Mutations in a minibinder designed against a DUF814 domain-containing protein

The target was a DUF814 domain-containing protein from Lentisphaerota, and the sequence used may cover only one of its domains.

Target sequence: MWVYPLPQGWMAYAGKTDADNDLLSCSFARKTDYWFHAHAVPGSHVILRGPENCAPDRMLLELAAGIAAWHSKARHSGSCNVDCTLAVNVSKPPGAPPGTVSLSRSRLLKVKPGLWVDSAAPELF

Starting binder sequence: DDYENVIFDSKKTDIKDPEELLEYYLKILGKELLEAKLIDKSKTKNGKDSYLYAFKFKSKKGINKGLVSIADGQVVLFYKNKPIN

Folding the sequences together gives this model.
Amino acid sequence: MWVYPLPQGWMAYAGKTDADNDLLSCSFARKTDYWFHAHAVPGSHVILRGPENCAPDRMLLELAAGIAAWHSKARHSGSCNVDCTLAVNVSKPPGAPPGTVSLSRSRLLKVKPGLWVDSAAPELF
Amino acid sequence: DDYENVIFDSKKTDIKDPEELLEYYLKILGKELLEAKLIDKSKTKNGKDSYLYAFKFKSKKGINKGLVSIADGQVVLFYKNKPIN
Repeated sequence: MWVYPLPQGWMAYAGKTDADNDLLSCSFARKTDYWFHAHAVPGSHVILRGPENCAPDRMLLELAAGIAAWHSKARHSGSCNVDCTLAVNVSKPPGAPPGTVSLSRSRLLKVKPGLWVDSAAPELF
Repeated sequence: DDYENVIFDSKKTDIKDPEELLEYYLKILGKELLEAKLIDKSKTKNGKDSYLYAFKFKSKKGINKGLVSIADGQVVLFYKNKPIN
């Protein structure tokens, strides 16, 4: 899996394979982590994890969504809808193939695919 | 595959300063730290400091940029492995 440093003590974790995606969604994720996946296209599962008792602000949600879109078939689009929910709302249906999960209580974030190192880090220098 | 993601256990050194830790581990990777800028300082759940730096470095492939998280005895590097110019 990829491990992305983010501001405010947050980290994003992205699957490299369908096995990574299952590991992230079914075992690694904590109930309070946030879960992301590019809507209706193949792509990585992304876990956003922060300090205890902290909710992510909009910037952090959009950074994690951008990572999910980057690791998807929508990578080269100018805009991508990304599913976002708490990891507790993600489940693996019985008999589902690797990397396939079911969501409840999700919302869509519309973001440009991208990694923070490419967009924000260059601007800091 | 223009990116590398490397994680070190900093408890194996006596270095305490986060910028010195960044420089130390970049040198192990064959990279020279050129500039580091602190983006954020926060606290972990254990009350210990957490640092996020943006940095520029030089390698045999040229100059590039990365991000590093330093917290809880861990140094998490994520950087581009291809020159920007």

All structures and outcomes described here were predicted by computation, and none was tested experimentally.

The first variant carried D72N, in a binder loop, and its predicted effect was strongly negative. D72 had made no consistent contact with the target, yet with N72 the binder could not be placed reliably. The contacts do not explain this, and the starting design remained the baseline.

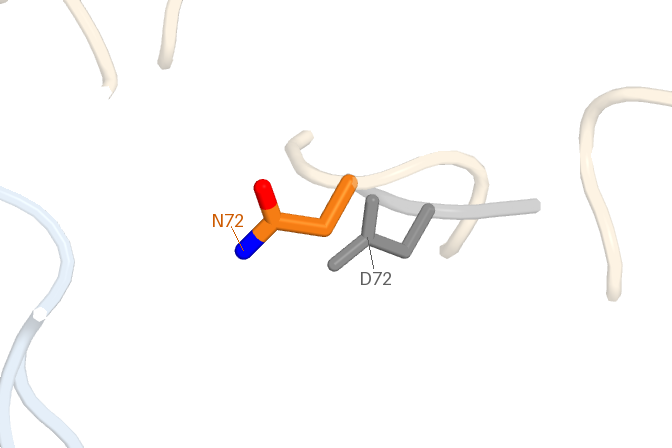
D72N is shown with no target residue near enough to draw; in all close-ups the old side chain is gray, the new one orange and target residues blue. Here and below, any dashes link polar atoms that lie close in one sampled model; a bond that most other predictions lack is treated as absent in the text.

D40E with A54W, in the binder's second and third strands, came out far behind in the prediction. D40 had hydrogen-bonded to the backbone of target Q8, and A54 had rested against target F125. The variant had no dependable binding mode. A longer acid might overshoot the backbone, or tryptophan might crowd the space that alanine occupied, but the two effects could not be separated.

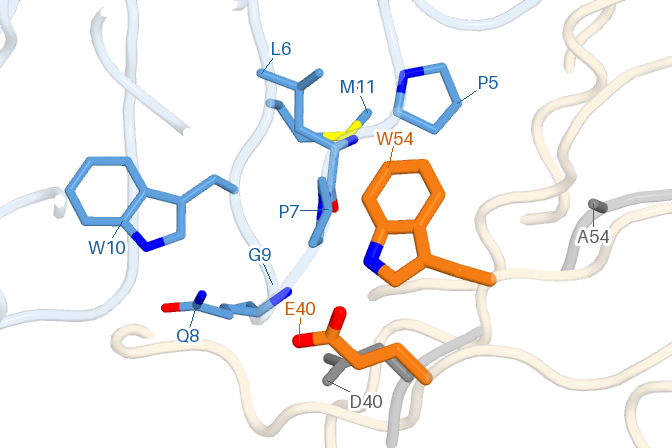
A54W and D40E are overlaid on the earlier design's pose, near target residues P5 through M11.

For N5S with F78I, in the first and fifth strands, the predicted effect was positive. S5 kept the contact with target V3 and the hydrogen bond to its backbone, while giving up target W2. F78 had reached target W2, Y4, L115 and V117, whereas I78 lay against Y4 and P5. Elsewhere, binder Y3 gained a backbone hydrogen bond to target W2, and binder K37 and S69 met target E123 and M11, respectively, although binder A54 lost target F125 and binder V76 lost target P5. Smaller side chains may have let the binder settle more comfortably, but neither mutation can be credited alone. Both entered the baseline.

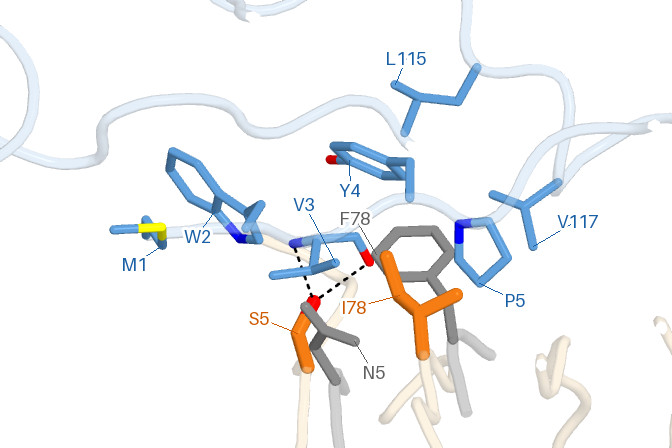
F78I and N5S are shown with target W2, V3, Y4, P5, L115 and V117.

The variant combining K45Q, in a loop, with V76M, in the fifth strand, came out behind in the prediction. K45 had formed a salt bridge with target E52; neutral Q45 touched target P51 and E52 but could not pair charges. V76 had contacted target V3 and M11, and M76 retained only M11. Either loss could account for the result, and the baseline was kept.

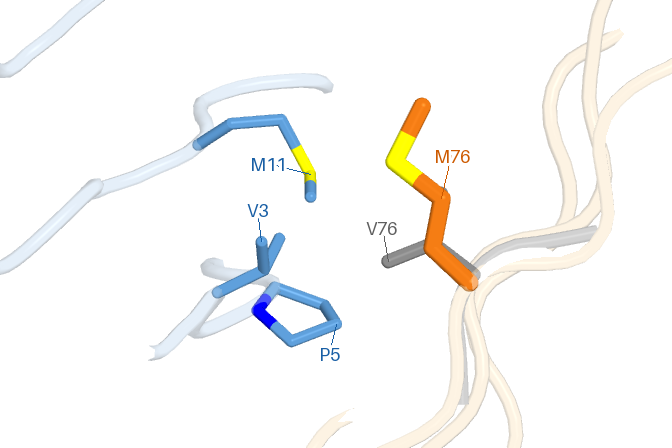
V76M is shown with target V3, P5 and M11.

E35D with S69L, in the second and fourth strands, had a large negative effect in the prediction. E35 had lain against target L124, and S69 against target P5 and M11. No reliable complex was obtained afterwards. Leucine would suit these nonpolar neighbours chemically but may have been too large, while the shorter aspartate may have fallen short of L124.

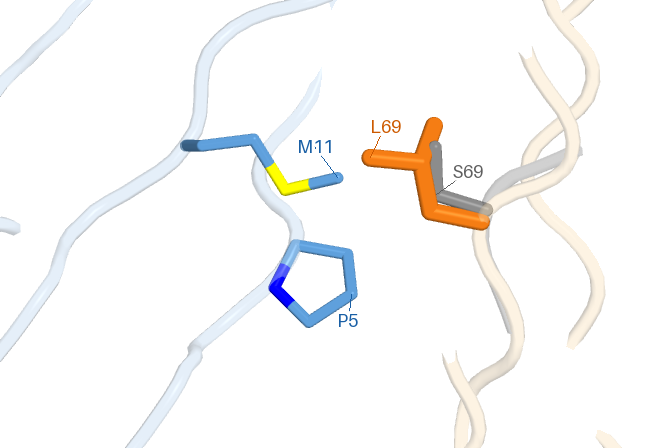
S69L is superimposed on the earlier design's pose beside target P5 and M11.

Y3N, in the loop at the binder's N-terminus, fell far behind the baseline in the prediction. Besides its backbone hydrogen bond to target W2, Y3 had packed against target L115, V117 and D118 and hydrogen-bonded to D118. With asparagine, the binder's placement became uncertain. A short amide probably could neither cover the hydrophobic patch nor reach the carboxylate.

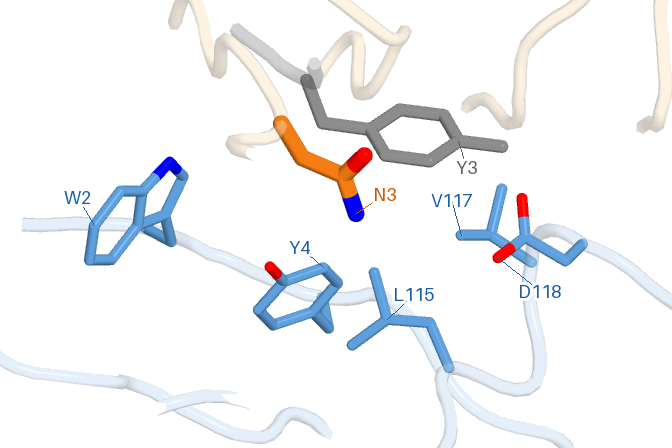
Y3N is overlaid on the earlier design's pose, with target W2, Y4, L115, V117 and D118.

When A54M was paired with S69Y, the predicted effect was negative. A54 had only grazed target A121 and L124, whereas M54 pressed against both and also against V117 and F125. Y69 kept the serine's partners, target P5 and M11. However, the binder shifted, losing the salt bridge from its D1 to target R75 and the contacts of its K37 and I39 with target E123 and A121, respectively. The added bulk seems to have gained local packing at the expense of the overall fit, and the pair was discarded.

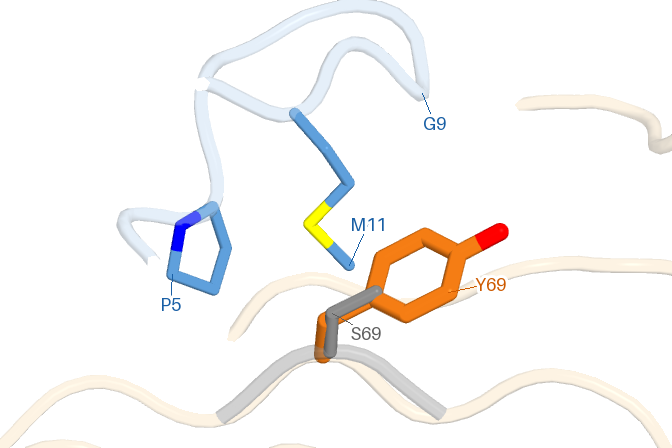
S69Y is shown with target P5, G9 and M11.

S5D with D40E came out far behind in the prediction. S5 and D40 had hydrogen-bonded to the backbone of target V3 and Q8, respectively, and the variant gave no trustworthy pose. D40E had now appeared in two unfavourable variants, which cast suspicion on it without isolating it. Burying a new charge beside nonpolar target V3 could also have been costly.

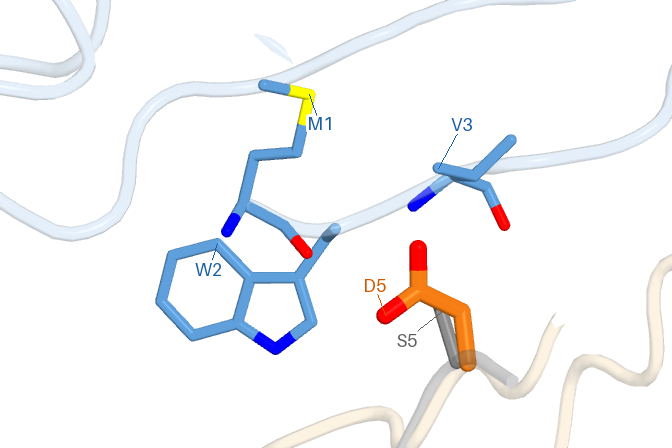
S5D is placed on the earlier design's pose next to target M1, W2 and V3.

The predicted effect of L52F, in the third strand, was strongly negative. L52 had nestled among target P5, L6, P7 and W116, and phenylalanine left the binder without a well-defined position. Both side chains are hydrophobic, so the likely problem was shape, with a rigid ring fitting poorly where a branched aliphatic group had sat.

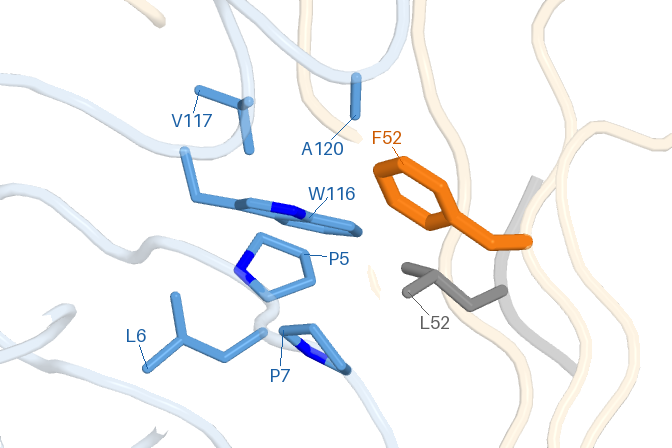
L52F is shown with target P5, L6, P7, W116, V117 and A120.

Y3F finished far behind in the prediction. Phenylalanine retained the ring that had covered target L115 and V117 but lacked the hydroxyl able to hydrogen-bond to target D118, and no convincing complex emerged. Together with Y3N, this suggested that the position needed a polar tip held at the end of an aromatic ring.

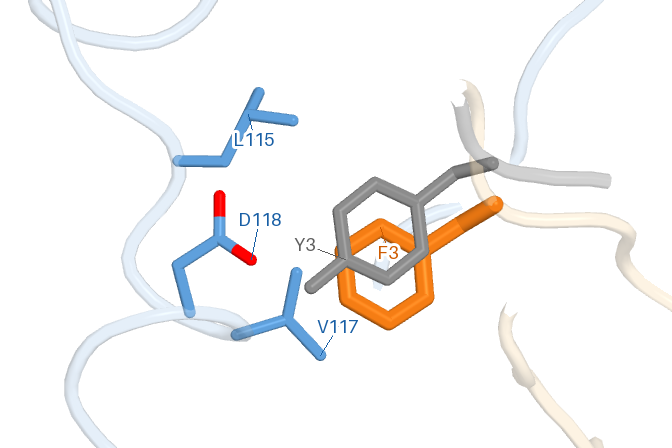
Y3F is shown with target L115, V117 and D118.

K65R, in the fourth strand, came out ahead in the prediction. Like the lysine, R65 hydrogen-bonded to the backbone of target D118 and lay against target F125. Binder D2, L67 and I78 gained contacts with target W2, P5 and V117, respectively, while the salt bridge of binder D1 and the hydrogen bonds of binder Y3 and S5 to the target's first strand disappeared. The flat guanidinium group may suit an aromatic neighbour and a backbone carbonyl better, although the unchanged partners leave that uncertain. K65R was carried into the baseline.

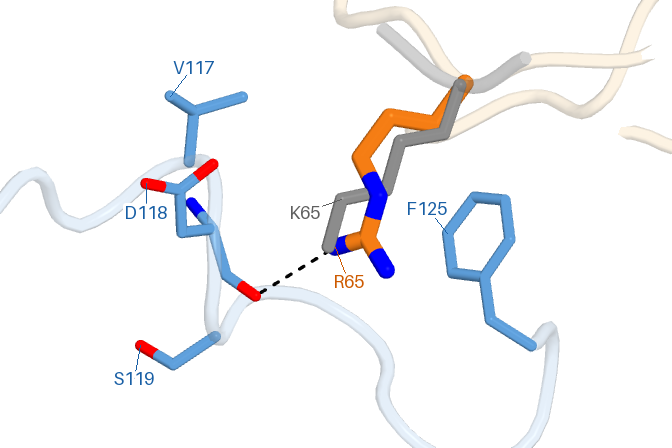
K65R is shown with target V117, D118, S119 and F125.

For A54E with I78W, the predicted effect was large and negative. A54 had been loosely in touch with target A121 and L124, and I78 had packed against target Y4, P5 and V117. The variant could not be positioned with confidence. Both a charge in nonpolar surroundings and a bulky indole in place of isoleucine were plausible causes.

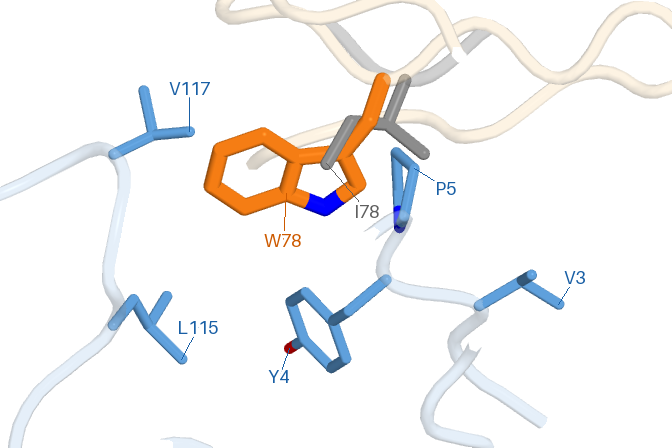
I78W is shown with target V3, Y4, P5, L115 and V117.

R65Y left the design far behind in the prediction. Y65 still touched target F125 and added A121 and P122, but the hydrogen bond to the backbone of target D118 was gone. Binder Y3 and S5 recovered their hydrogen bonds to the target's first strand, while binder D2, E35 and K37 lost target W2, L124 and E123, respectively. Extra packing apparently did not substitute for a long, positively charged hydrogen-bond donor.

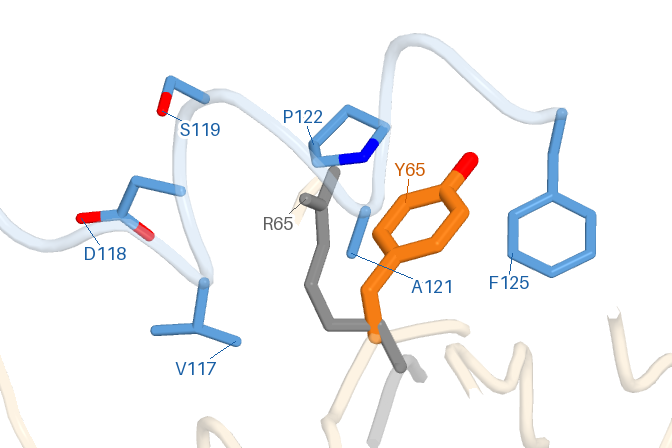
R65Y is shown with target V117, D118, S119, A121, P122 and F125.

I39P, in the second strand, had a strongly negative predicted effect. I39 had contacted target W116 and A121, and the proline variant had no dependable pose. Proline lacks a backbone NH and fits poorly within a sheet, so it may have distorted the strand as well as removing hydrophobic contact.

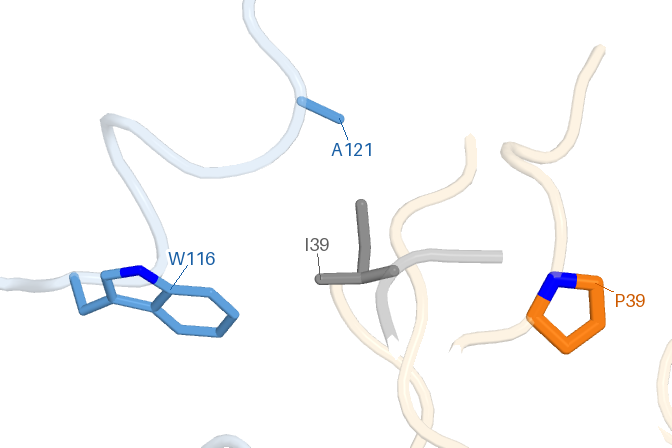
I39P is overlaid on the earlier design's pose with target W116 and A121.

D72N was tried again, now alongside the retained S5, R65 and I78, and came out ahead in the prediction. D72 still had no stable partner, but N72 hydrogen-bonded to the backbone of target G9 and touched target P51. Binder I39, T44 and K45 gained target A120, P51 and C54, respectively. The salt bridge of K45, the contact of binder L52 with target P7 and a hydrogen bond from binder K56 to target L124 were lost. An amide can donate to a backbone carbonyl, as a carboxylate cannot. Given the opposite result in the starting design, the benefit presumably depended on the intervening mutations. D72N joined the baseline.

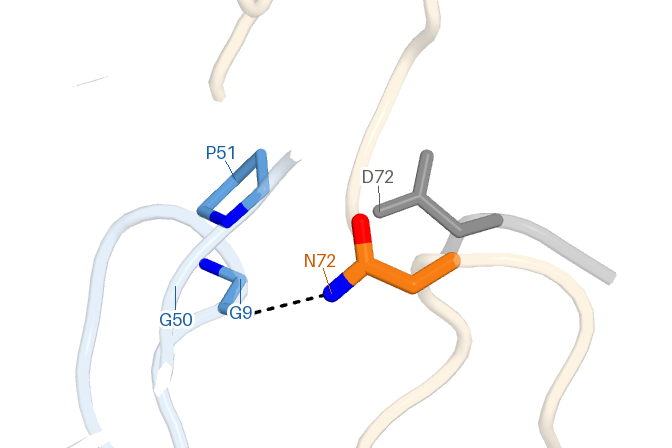
D72N is shown with target G9, G50 and P51, with the old binder laid onto the new pose.

A54P with R65K came out far behind in the prediction. In this baseline, A54 touched target L124, while R65 hydrogen-bonded to the L124 backbone and packed against L124 and F125. Neither replacement held a consistent contact. The binder moved, and its K37, I39 and K45 lost target L124, A120 and C54, respectively. Proline may have disturbed the third strand, and the return to lysine undid an earlier gain, but their shares were not resolved.

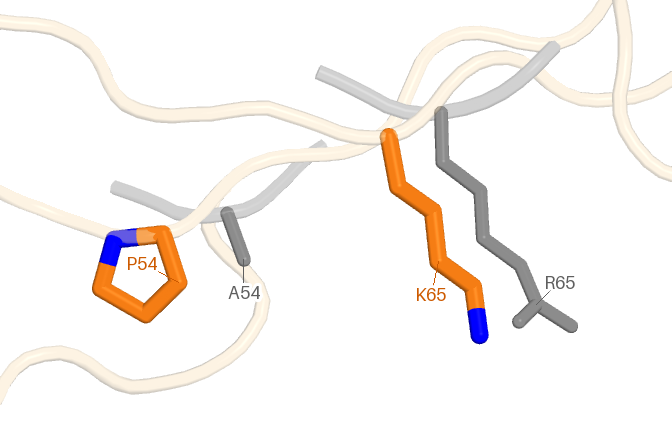
A54P and R65K are shown with the old binder laid onto the new pose and no target residue near enough to draw.

The best design overall carried N5S, K65R, D72N and F78I. It came out far ahead of the starting design in the prediction, with a confidently modelled interface.

Final binder sequence: DDYESVIFDSKKTDIKDPEELLEYYLKILGKELLEAKLIDKSKTKNGKDSYLYAFKFKSKKGINRGLVSIANGQVVLIYKNKPIN

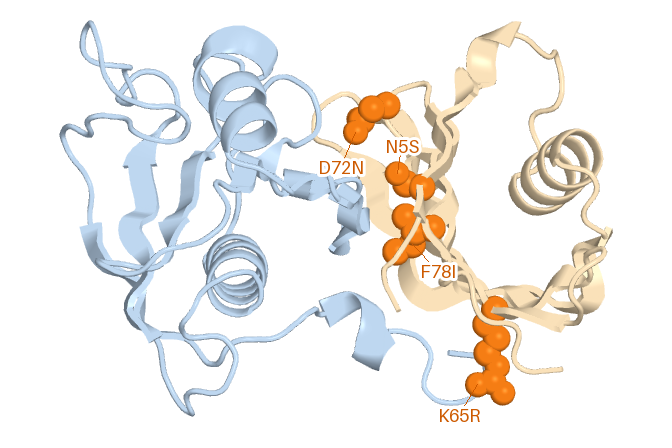
The whole final complex is shown with the target in pale blue, the binder in pale orange and side chains that differ from the start as orange spheres.

For this target, the predictions favored a binder sheet presenting modestly sized side chains to a largely nonpolar surface. Aliphatic residues at binder positions 39, 52, 67, 76 and 78 covered target P5, M11, W116, V117, A120 and A121, with small residues at 5, 54 and 69. Polar contacts completed the interface: tyrosine at 3 for target D118, arginine at 65 for the L124 backbone and neighbouring F125, lysine at 37 for E123, aspartate at 40 for the Q8 backbone and, once the other mutations were present, asparagine at 72 for the G9 backbone. The predictions disfavored replacing Y3 with asparagine or phenylalanine, placing an aromatic ring at 52 or 65, and introducing proline into the strands. Larger side chains at 40, 54, 69, 76 and 78, and new acids at 5 and 54, also accompanied poorer predictions, although these were tested only in pairs.